# Design review: an antibody Fv against an archaeal acylphosphatase

The target was an acylphosphatase from a Euryarchaeota archaeon, and the binder was a 225-residue antibody Fv.

Target sequence: MAKKGVRVIFFGRVQGVWFRANTQRKASGAGLCGYVRNREDGSVEALFEGEEAAVRRVLDEISSGAGMGAALVERRQVEWVEPAGEHEGFVIARED

Starting design: VH: QVQLQESGPGLVKPSQTLSLTCTVSAYSISSGYAWNWIRQHPGKGLEWIGYIFLDGSTEYNPSLKSRVTISRDTSKNQFSLKLSSVTAADTAVYYCARSGGGGGIYSWGQGTTLTVSS VL: DIQMTQSPSSLSASVGDRVTITCRASQNVSYDVAWYQQKPGKVPKPLIYSADRLKSGVPSRFSGSGSGTDFTLTISSLQPEDVATYFCHQTLFYPSTFGAGTKLELK

Folding the sequences together gives this model.
């Protein structure tokens, strides 16, 4: 089973629209670990670690707006990373 | 110093549509993040009604969604609430409010009392 | 909907007392709790955001703490102008929800 990590910065209407809660629900439901947090510049940062197929599916769902309510992802920056295994489950982290 | 001021009829009969307008001053609603309506009545405290985002997208409390419309007029720097089919349970003080990316309220309006009475 | 349970519903305290008001969320809301002050006959006004961050211009005697499900607003030394109702507000989950309020009175 291939474990992968991806760090993503989501840009658009992504704060104040329940984005972090919906991201946590999708990531946890797919068995992923990691975090999501607001950034000072209005973007949202997330780390998804787990099965590559699950990571790709969750990333695509969030980006398309499926199950994301009023959130709108206009752009994202994606970096594939080595999984660090530093998170138990998928958590909502503090704003930076 | 952003100022928000509600205006509306004060008294509405049951089954009618409530219409409120929030006038924003010292700040452009096109520059804000989210523009909210919140109400307060003695028995239930504060209740978030919904918001309109600067691009016109809206989201409403599920408990009220079938009866609520929030709209804006950027040329007048205003946003508005319509609540249809009102009953006595809709009697409350209505606030317009500005919120930010964390969802917390930064600025509250002055409040306007709506009474629903025959 | 997330239920926010505030305790106590009311309290009386003397000038100079340390006052503690609590708010419990029905599920984990991370740090996404704000506190508002509503003085008698006035509109609510922000005090605390993100559980423990003081809004600019709010006196330093106010502080917030907590994360997850248990949150506290503290007034280190009560002043007469602090007579108000205090509300907690969770902003992580749709729809956002408020506590029922804590009415603080002067003895």
């Amino acid at each position: 089973m291939a474990k992968k990590g991806v760090r993503v910065i989501f840009f658009g209407r992504v704060q104040g629209v329940w984005f972090r809660a919906n991201t946590q629900r999708k990531a946890s439901g797919a068995g992923l670990c990691g975090y999501v947090r607001n950034r000072e510049d209005g973007s949202v940062e997330a780390l998804f670690e787990g099965e590559e197929a699950a990571v790709r599916r969750v990333l695509d769902e969030i980006s398309s707006g499926a199950g994301m309510g009023a959130a709108l992802v206009e752009r994202r920056q994606v970096e594939w990373v080595e999984p660090a295994g530093e998170h138990e489950g998928f958590v909502i982290a503090r704003e930076d | 110093q952003v100022q928000l001021q509600e205006s509306g009829p004060g008294l509405v009969k049951p089954s009618q549509t409530l219409s409120l307008t929030c006038t924003v001053s010292a700040y452009s609603i096109s520059s804000g993040y989210a523009w909210n309506w919140i109400r307060q009545h003695p028995g239930k405290g504060l209740e978030w009604i919904g918001y309109i985002f600067l691009d016109g997208s809206t989201e409403y409390n599920p408990s009220l969604k079938s009866r609520v419309t929030i709209s804006r007029d950027t040329s007048k720097n205003q946003f508005s609430l319509k609540l249809s089919s009102v009953t006595a349970a809709d009697t409350a003080v209505y606030y317009c409010a500005r919120s930010g990316g964390g969802g917390g309220i930064y600025s509250w309006g002055q409040g306007t009392t709506l009474t629903v009475s025959s | 909907d997330i239920q926010m349970t505030q305790s106590p519903s009311s309290l009386s305290a003397s000038v100079g007392d340390r006052v503690t008001i609590t708010c419990r969320a029905s599920q984990n809301v991370s740090y996404d709790v704000a506190w508002y002050q509503q003085k008698p006959g006035k509109v609510p006004k922000p005090l605390i955001y993100s559980a423990d961050r003081l809004k600019s211009g709010v006196p330093s005697r106010f502080s917030g703490s907590g994360s997850g499900t248990d949150f506290t607003l503290t007034i280190s030394s009560l002043q007469p102008e602090d007579v108000a109702t205090y509300f907690c507000h969770q902003t992580l989950f749709y729809p956002s929800t408020f506590g029922a309020g804590t009415k603080l009175e002067l003895k």

Numbering is sequential along each chain and follows no antibody scheme. Binder residues are marked VH or VL, and unmarked residues belong to the target.

The site centred on the target's stretch from R13 to A21. VH met R13 and the Q15–W18 loop, while VL covered the helical residues R20 and A21 and the C-terminal segment I92–E95. Both chains touched W18. All structures and binding outcomes here were predicted computationally, and none was measured.

## Round 1: VH G104A + VL S96P

VH G104 in CDR-H3 had no steady target contact, and VL S96 in CDR-L3 lay against W18. The variant was expected to be a stronger binder than the start and became the running best.

VH A104 also stayed clear of the target, and VL P96 kept the W18 contact. VH D55 gained packing against R13, while VL R53 lost its salt bridge to E95. Both changes restrict the backbone, so stiffer loops may have helped.

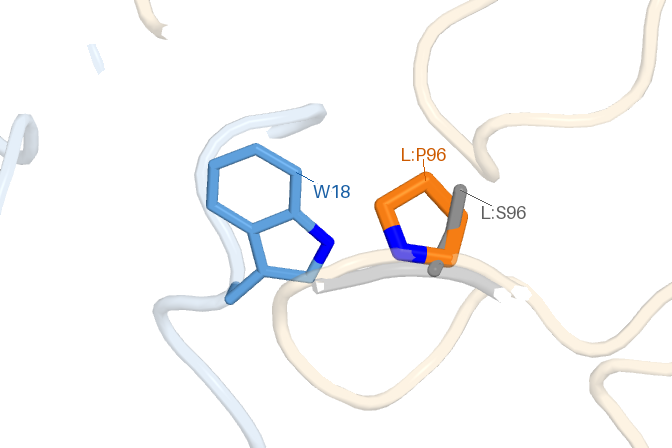
VL S96P beside target W18, with the old side chain in gray, the new one in orange and the target in blue. Throughout, dashed lines are the polar contacts of just the one model drawn; the text goes by what most predictions agree on, which may be fewer bonds.

## Round 2: VH S30T + VH S57A + VL S50N

VH S30 made no steady contact, VH S57 hydrogen-bonded to R13, and VL S50 bonded to R94 through both backbone and side chain. Prediction pointed to a stronger binder, so all three changes were carried forward.

VH T30 remained off the target, VH A57 rested against R13, and VL N50 kept only the backbone bond. Nonpolar contact with the arginine may have suited VH 57, though no change was tested alone.

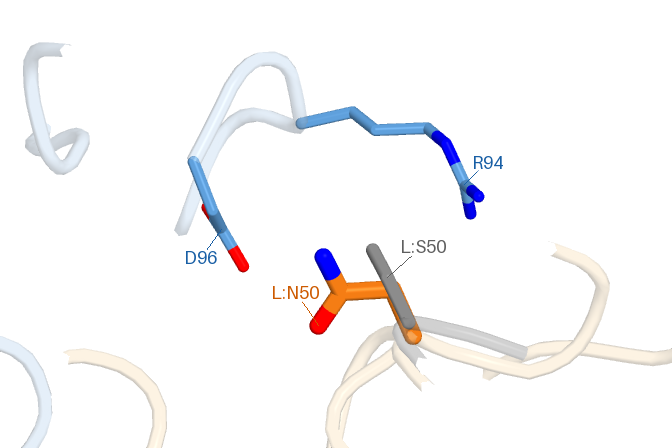
VL S50N with target R94 and D96.

## Round 3: VH G101R + VL N50S

VH G101 shared a backbone-to-backbone hydrogen bond with G16, and the backbone of VL N50 bonded to R94. Expected binding was about the same, and the running best stood.

VH R101 kept the G16 bond and reached Q15 and G42. VL S50 recovered its side-chain bond, and VH Y33 bonded to the Q15 backbone. The cost of ordering a long arginine may have offset these additions.

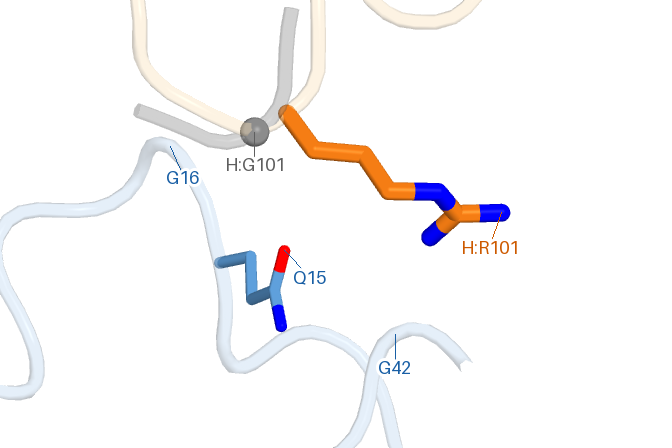
VH G101R with target Q15, G16 and G42.

## Round 4: VL N50Y + VL L92M

VL N50 held R94 through its backbone, while VL L92 nestled among R20, A21 and I92. This pair was expected to give a weaker binder and was dropped.

VL Y50 preserved the backbone bond, but VL M92 touched only A21 and I92. Branched leucine may have filled the space beside R20 better than flexible methionine, although the tyrosine could also have contributed.

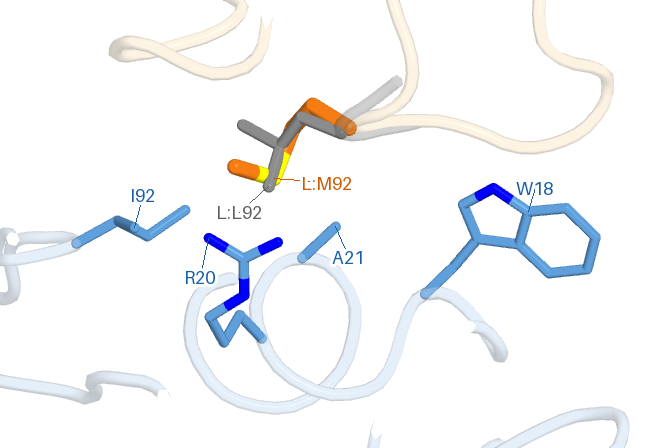
VL L92M with target W18, R20, A21 and I92.

## Round 5: VL S30F + VL L92N

VL S30 touched I92 and hydrogen-bonded to its backbone, and VL L92 contacted R20, A21 and I92. A weaker binder was predicted, and neither change was kept.

VL F30 spread across Q24, V91 and I92 without the hydrogen bond. VL N92 bonded to R20 but left A21 and I92, while VL F93 picked up I92. The added aromatic contacts apparently did not make up for the lost bond and leucine packing.

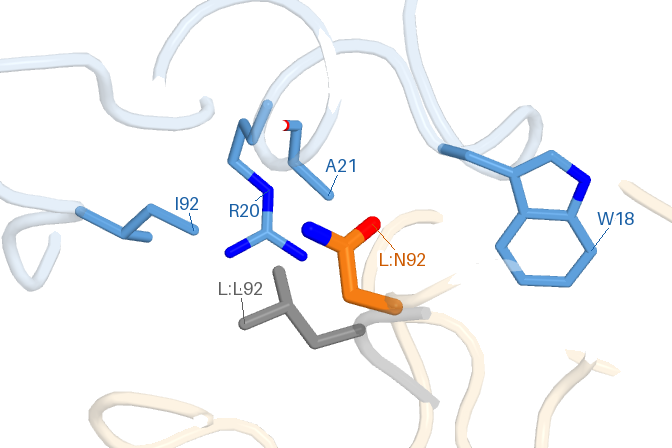
VL L92N with target W18, R20, A21 and I92.

## Round 6: VH F53L + VH D55N

In CDR-H2, VH F53 covered R13, G16 and V17, and VH D55 lay against R13 in a salt bridge. The variant was expected to be a much weaker binder and was discarded.

VH L53 reached only R13, VH N55 offered it just a hydrogen bond, and VH A57 lost touch with it. Giving up aromatic coverage and charge pairing together probably loosened this end of the interface.

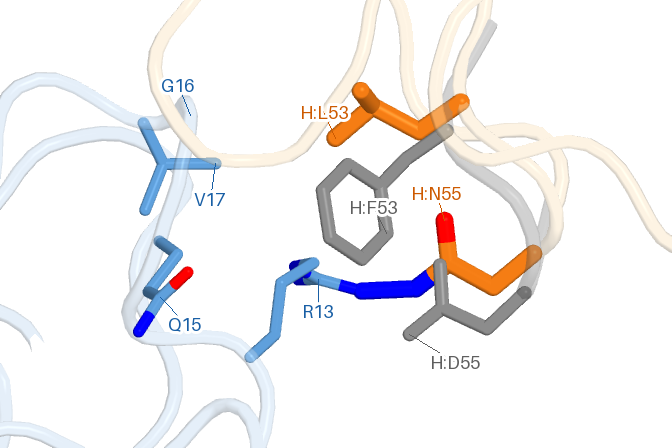
VH F53L + VH D55N with target R13, Q15, G16 and V17.

## Round 7: VH F53E + VL L92M

VH F53 sat against R13, G16 and V17, and VL L92 against R20, A21 and I92. Replacing them gave a far weaker predicted binder, leaving the running best unchanged.

The complex could not be modelled with confidence, so the new contacts were unknown. VL L92M had been part of a smaller setback in round 4, which cast suspicion on placing a charged glutamate where the ring had covered the loop.

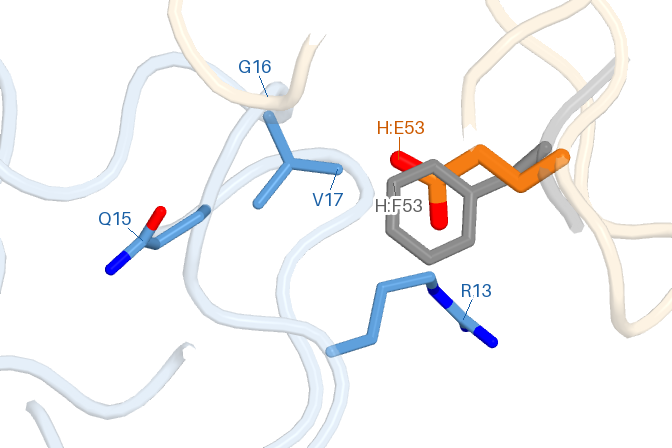
VH F53E, overlaid on the earlier design's pose, with target R13, Q15, G16 and V17.

## Round 8: VH A57W + VH G102N

VH A57 touched R13, while VH G102 only grazed R20 and N38. The result was expected to be a stronger binder and took over as the running best.

VH W57 spanned R13 and A70, and VH E59 also gained contact with A70. VH N102 merely brushed N38 and E95. The broad indole seemed the likelier contributor because it extended the packed surface, but the two changes were not separated.

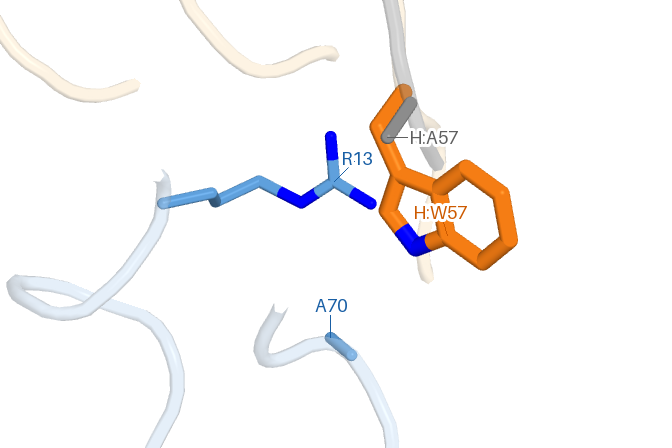
VH A57W with target R13 and A70.

## Round 9: VL Y31E + VL L92W + VL Y94V

VL Y31 hydrogen-bonded to R20 and the A93 backbone while lying along A93 and R94. VL L92 contacted R20, A21 and I92, and VL Y94 leaned on W18. Modelling indicated a much weaker binder, and the changes were rejected.

No reliable binding arrangement emerged, so contacts could not explain the result. The loss of two tyrosine rings and crowding by the tryptophan were both plausible causes.

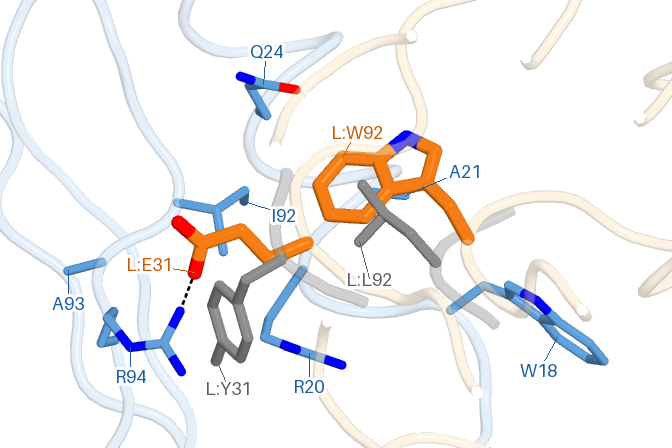
VL L92W + VL Y31E with target W18, R20, A21, Q24, I92, A93 and R94.

## Round 10: VL Y31D + VL N50W + VL F93T

VL Y31 linked R20 with A93 and R94, VL N50 made its backbone bond to R94, and VL F93 rested on A21. The combination was expected to be a far weaker binder and was not retained.

VL D31 scarcely reached R94, and VL T93 only skimmed W18 and A21. VL W50 kept the backbone bond, and the VH G101 backbone gained one to N38. The two short polar side chains probably left too much of the target uncovered.

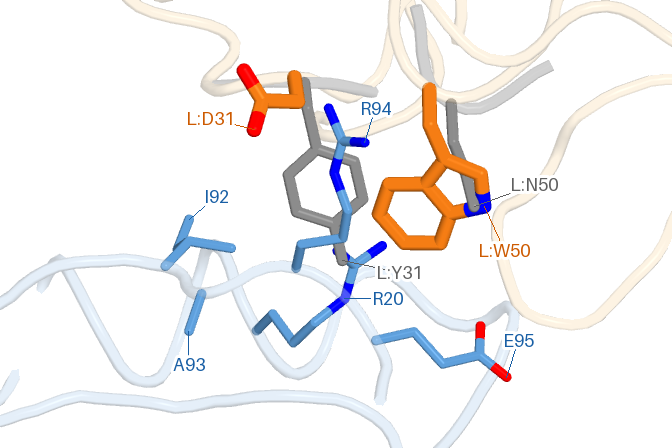
VL Y31D + VL N50W with target R20, I92, A93, R94 and E95.

## Round 11: VH W57A + VH N102G + VH G103L

VH W57 bridged R13 and A70, VH N102 lightly touched N38 and E95, and VH G103 had no steady partner. The prediction was for a weaker binder, so the running best held.

VH A57 touched only R13, VH G102 made no steady contact, and VH D55 lost its packing against R13. VH L103 found G16 and W18, but this apparently did not compensate for undoing round 8.

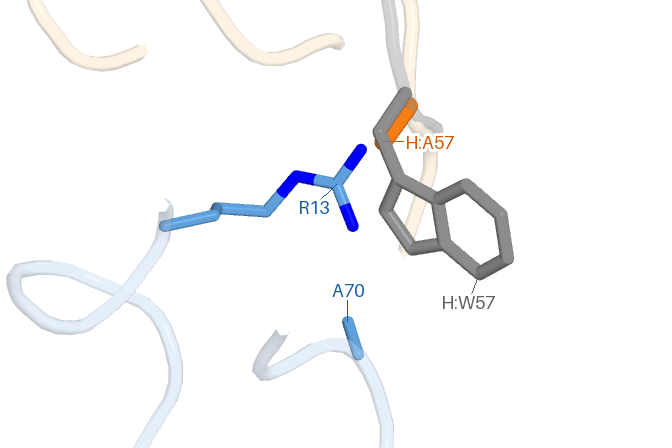
VH W57A with target R13 and A70.

## Round 12: VL S30V + VL P96I

VL S30 lay against I92, and VL P96 against W18. With both replaced, the Fv was expected to be a much weaker binder and was set aside.

VL V30 still touched I92, but VL I96 hardly met W18, and VH F53 lost contact with G16. Removing the proline may have reshaped CDR-L3 around W18, though these modest shifts did not fully explain so large a drop.

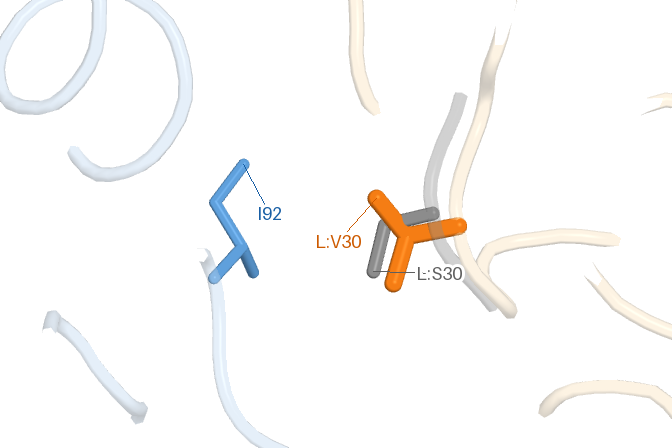
VL S30V with target I92.

## Round 13: VL D52K + VL P96M

VL D52 formed a salt bridge with R94, and VL P96 contacted W18. A weaker binder was expected, and the pair went no further.

VL K52 lay against R94, turning an attractive charge pair into a repulsive one, while VL R53 was no longer close to that arginine. VL M96 still met W18. The charge reversal was the simplest explanation, although losing the proline may have added to it.

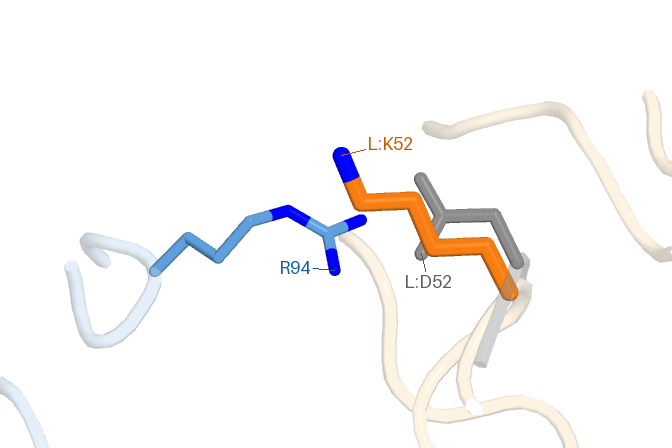
VL D52K with target R94.

## Round 14: VH F53R + VL N50G

VH F53 covered R13, G16 and V17, and VL N50 bonded to R94 through its backbone. This variant was predicted to be a far weaker binder and was dropped.

VH R53 touched R13 and bonded to the Q15 backbone, which VH Y33 also engaged, but it left G16 and V17. VH D55 lost both its salt bridge and its packing with R13. VL G50 kept its bond, while VL Y31 lost the one to A93. A second positive charge beside R13 probably disrupted that residue's pairing.

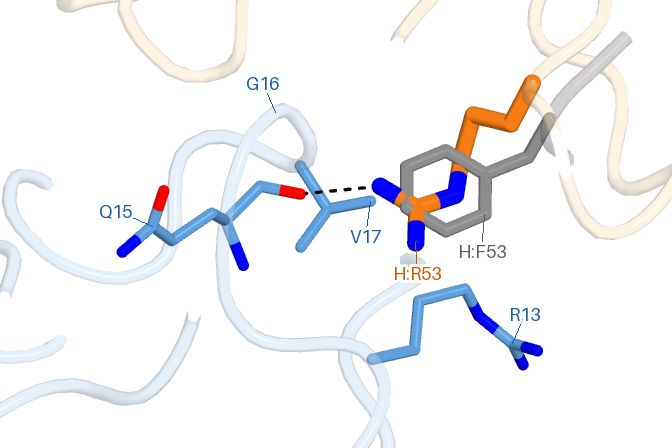
VH F53R with target R13, Q15, G16 and V17.

## Round 15: VH Y33V + VL F93Y

VH Y33 leaned on Q15, and VL F93 on A21. The variant was expected to bind about as well as the running best, which stayed in place.

VH V33 only grazed Q15 and G16, VH F53 lost its G16 contact, and VL Y93 preserved the contact with A21. This suggested that the ring at VH 33 was dispensable and that VL 93 had room for a hydroxyl, unless opposing effects cancelled.

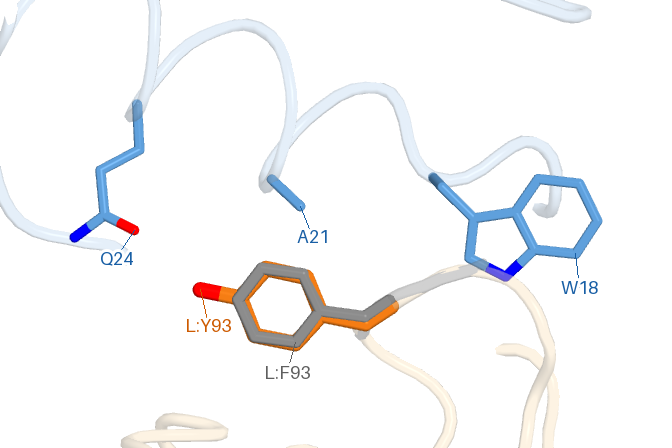
VL F93Y with target W18, A21 and Q24.

## Round 16: VL Y31D + VL N50Y

VL Y31 engaged R20, A93 and R94, and the VL N50 backbone bonded to R94. Together the changes made for a weaker predicted binder and were not kept.

VL D31 formed a salt bridge with R94 but gave up R20 and A93. VL Y50 shifted to touch and hydrogen-bond with E95, whose backbone also bonded to VL R53. These new polar links, near the end of the target chain, were probably worth less than the packing and bonds of VL Y31.

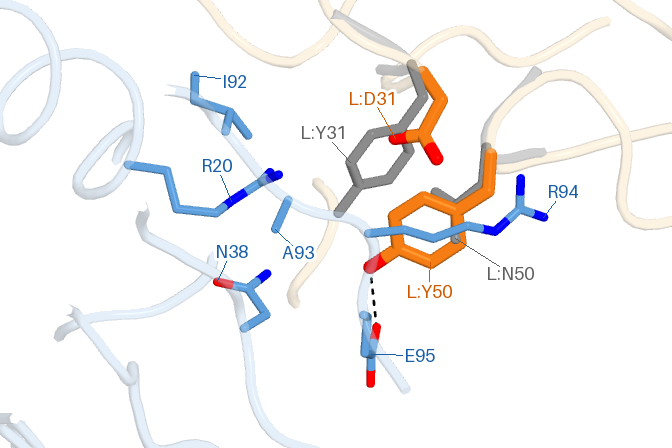
VL Y31D + VL N50Y with target R20, N38, I92, A93, R94 and E95.

## Round 17: VH G101R + VL Y94P

VH G101 made its backbone bond with G16, and VL Y94 flanked W18. The design was expected to be a weaker binder, so the running best remained.

VH R101 kept that bond and added hydrogen bonds to Q15 and the R39 backbone, plus a salt bridge to E95. VL P94 still touched W18, so the contacts alone did not explain the decline. Because the arginine had been part of a neutral pair in round 3, losing the aromatic ring or constraining CDR-L3 seemed the likelier cause.

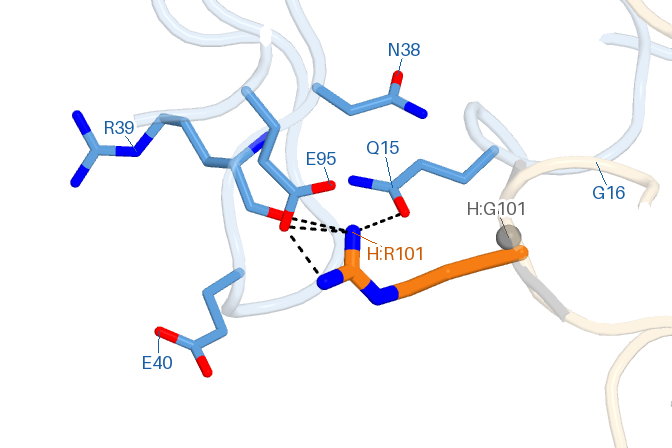
VH G101R with target Q15, G16, N38, R39, E40 and E95.

## Round 18: VH F53D + VH D55N

VH F53 lay over R13, G16 and V17, next to the salt bridge between VH D55 and R13. A much weaker binder was predicted, and the variant was discarded.

VH D53 took over the salt bridge, while VH N55 had no steady contact. Relocating the charge left G16 and V17 without the ring, suggesting that pairing with R13 was not enough on its own.

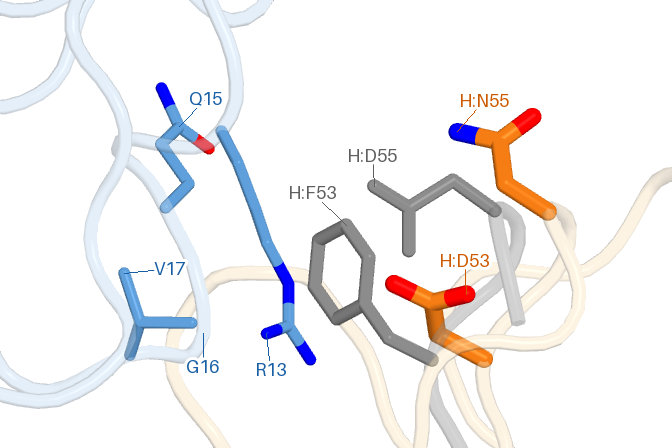
VH F53D + VH D55N with target R13, Q15, G16 and V17.

## The final design

The best design overall came from round 8 and carried VH S30T + VH S57W + VH G102N + VH G104A + VL S50N + VL S96P. It was expected to be a much stronger binder than the start, and its interface was modelled with confidence.

Final design: VH: QVQLQESGPGLVKPSQTLSLTCTVSAYSITSGYAWNWIRQHPGKGLEWIGYIFLDGWTEYNPSLKSRVTISRDTSKNQFSLKLSSVTAADTAVYYCARSGGNGAIYSWGQGTTLTVSS VL: DIQMTQSPSSLSASVGDRVTITCRASQNVSYDVAWYQQKPGKVPKPLIYNADRLKSGVPSRFSGSGSGTDFTLTISSLQPEDVATYFCHQTLFYPPTFGAGTKLELK

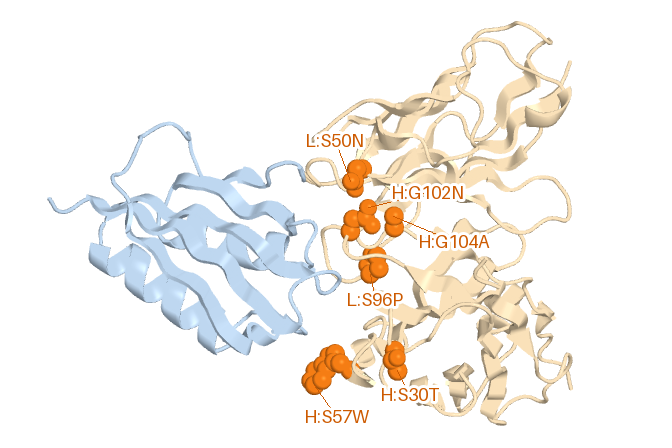
The whole final complex, with the target in pale blue, the binder in pale orange and side chains that differ from the start as orange spheres.

## What this target wants from a binder

On VH, the predictions favored aromatic packing and a negative charge around R13: VH F53 over R13, G16 and V17, VH D55 in the salt bridge, and VH W57 reaching to A70. Every variant that replaced VH F53 was expected to bind far more weakly. In the middle of the site, VH Y51 and VH G101 bonded to the G16 backbone, while W18 was enclosed by VH W48, VH Y51, VH E59, VL Y94 and VL P96.

On VL, the predictions favored tyrosine at 31 to span R20, A93 and R94, leucine at 92 against R20, A21 and I92, aromatic rings at 93 and 94, and proline at 96. VL D52 paired with R94, and VL D32, which was never varied, paired with R20.

The predictions argued against placing positive charge beside R13 or R94, trading the central rings for short polar side chains, or adding contacts at the expense of existing packing. Since every round combined changes, these preferences for individual positions remain inferences.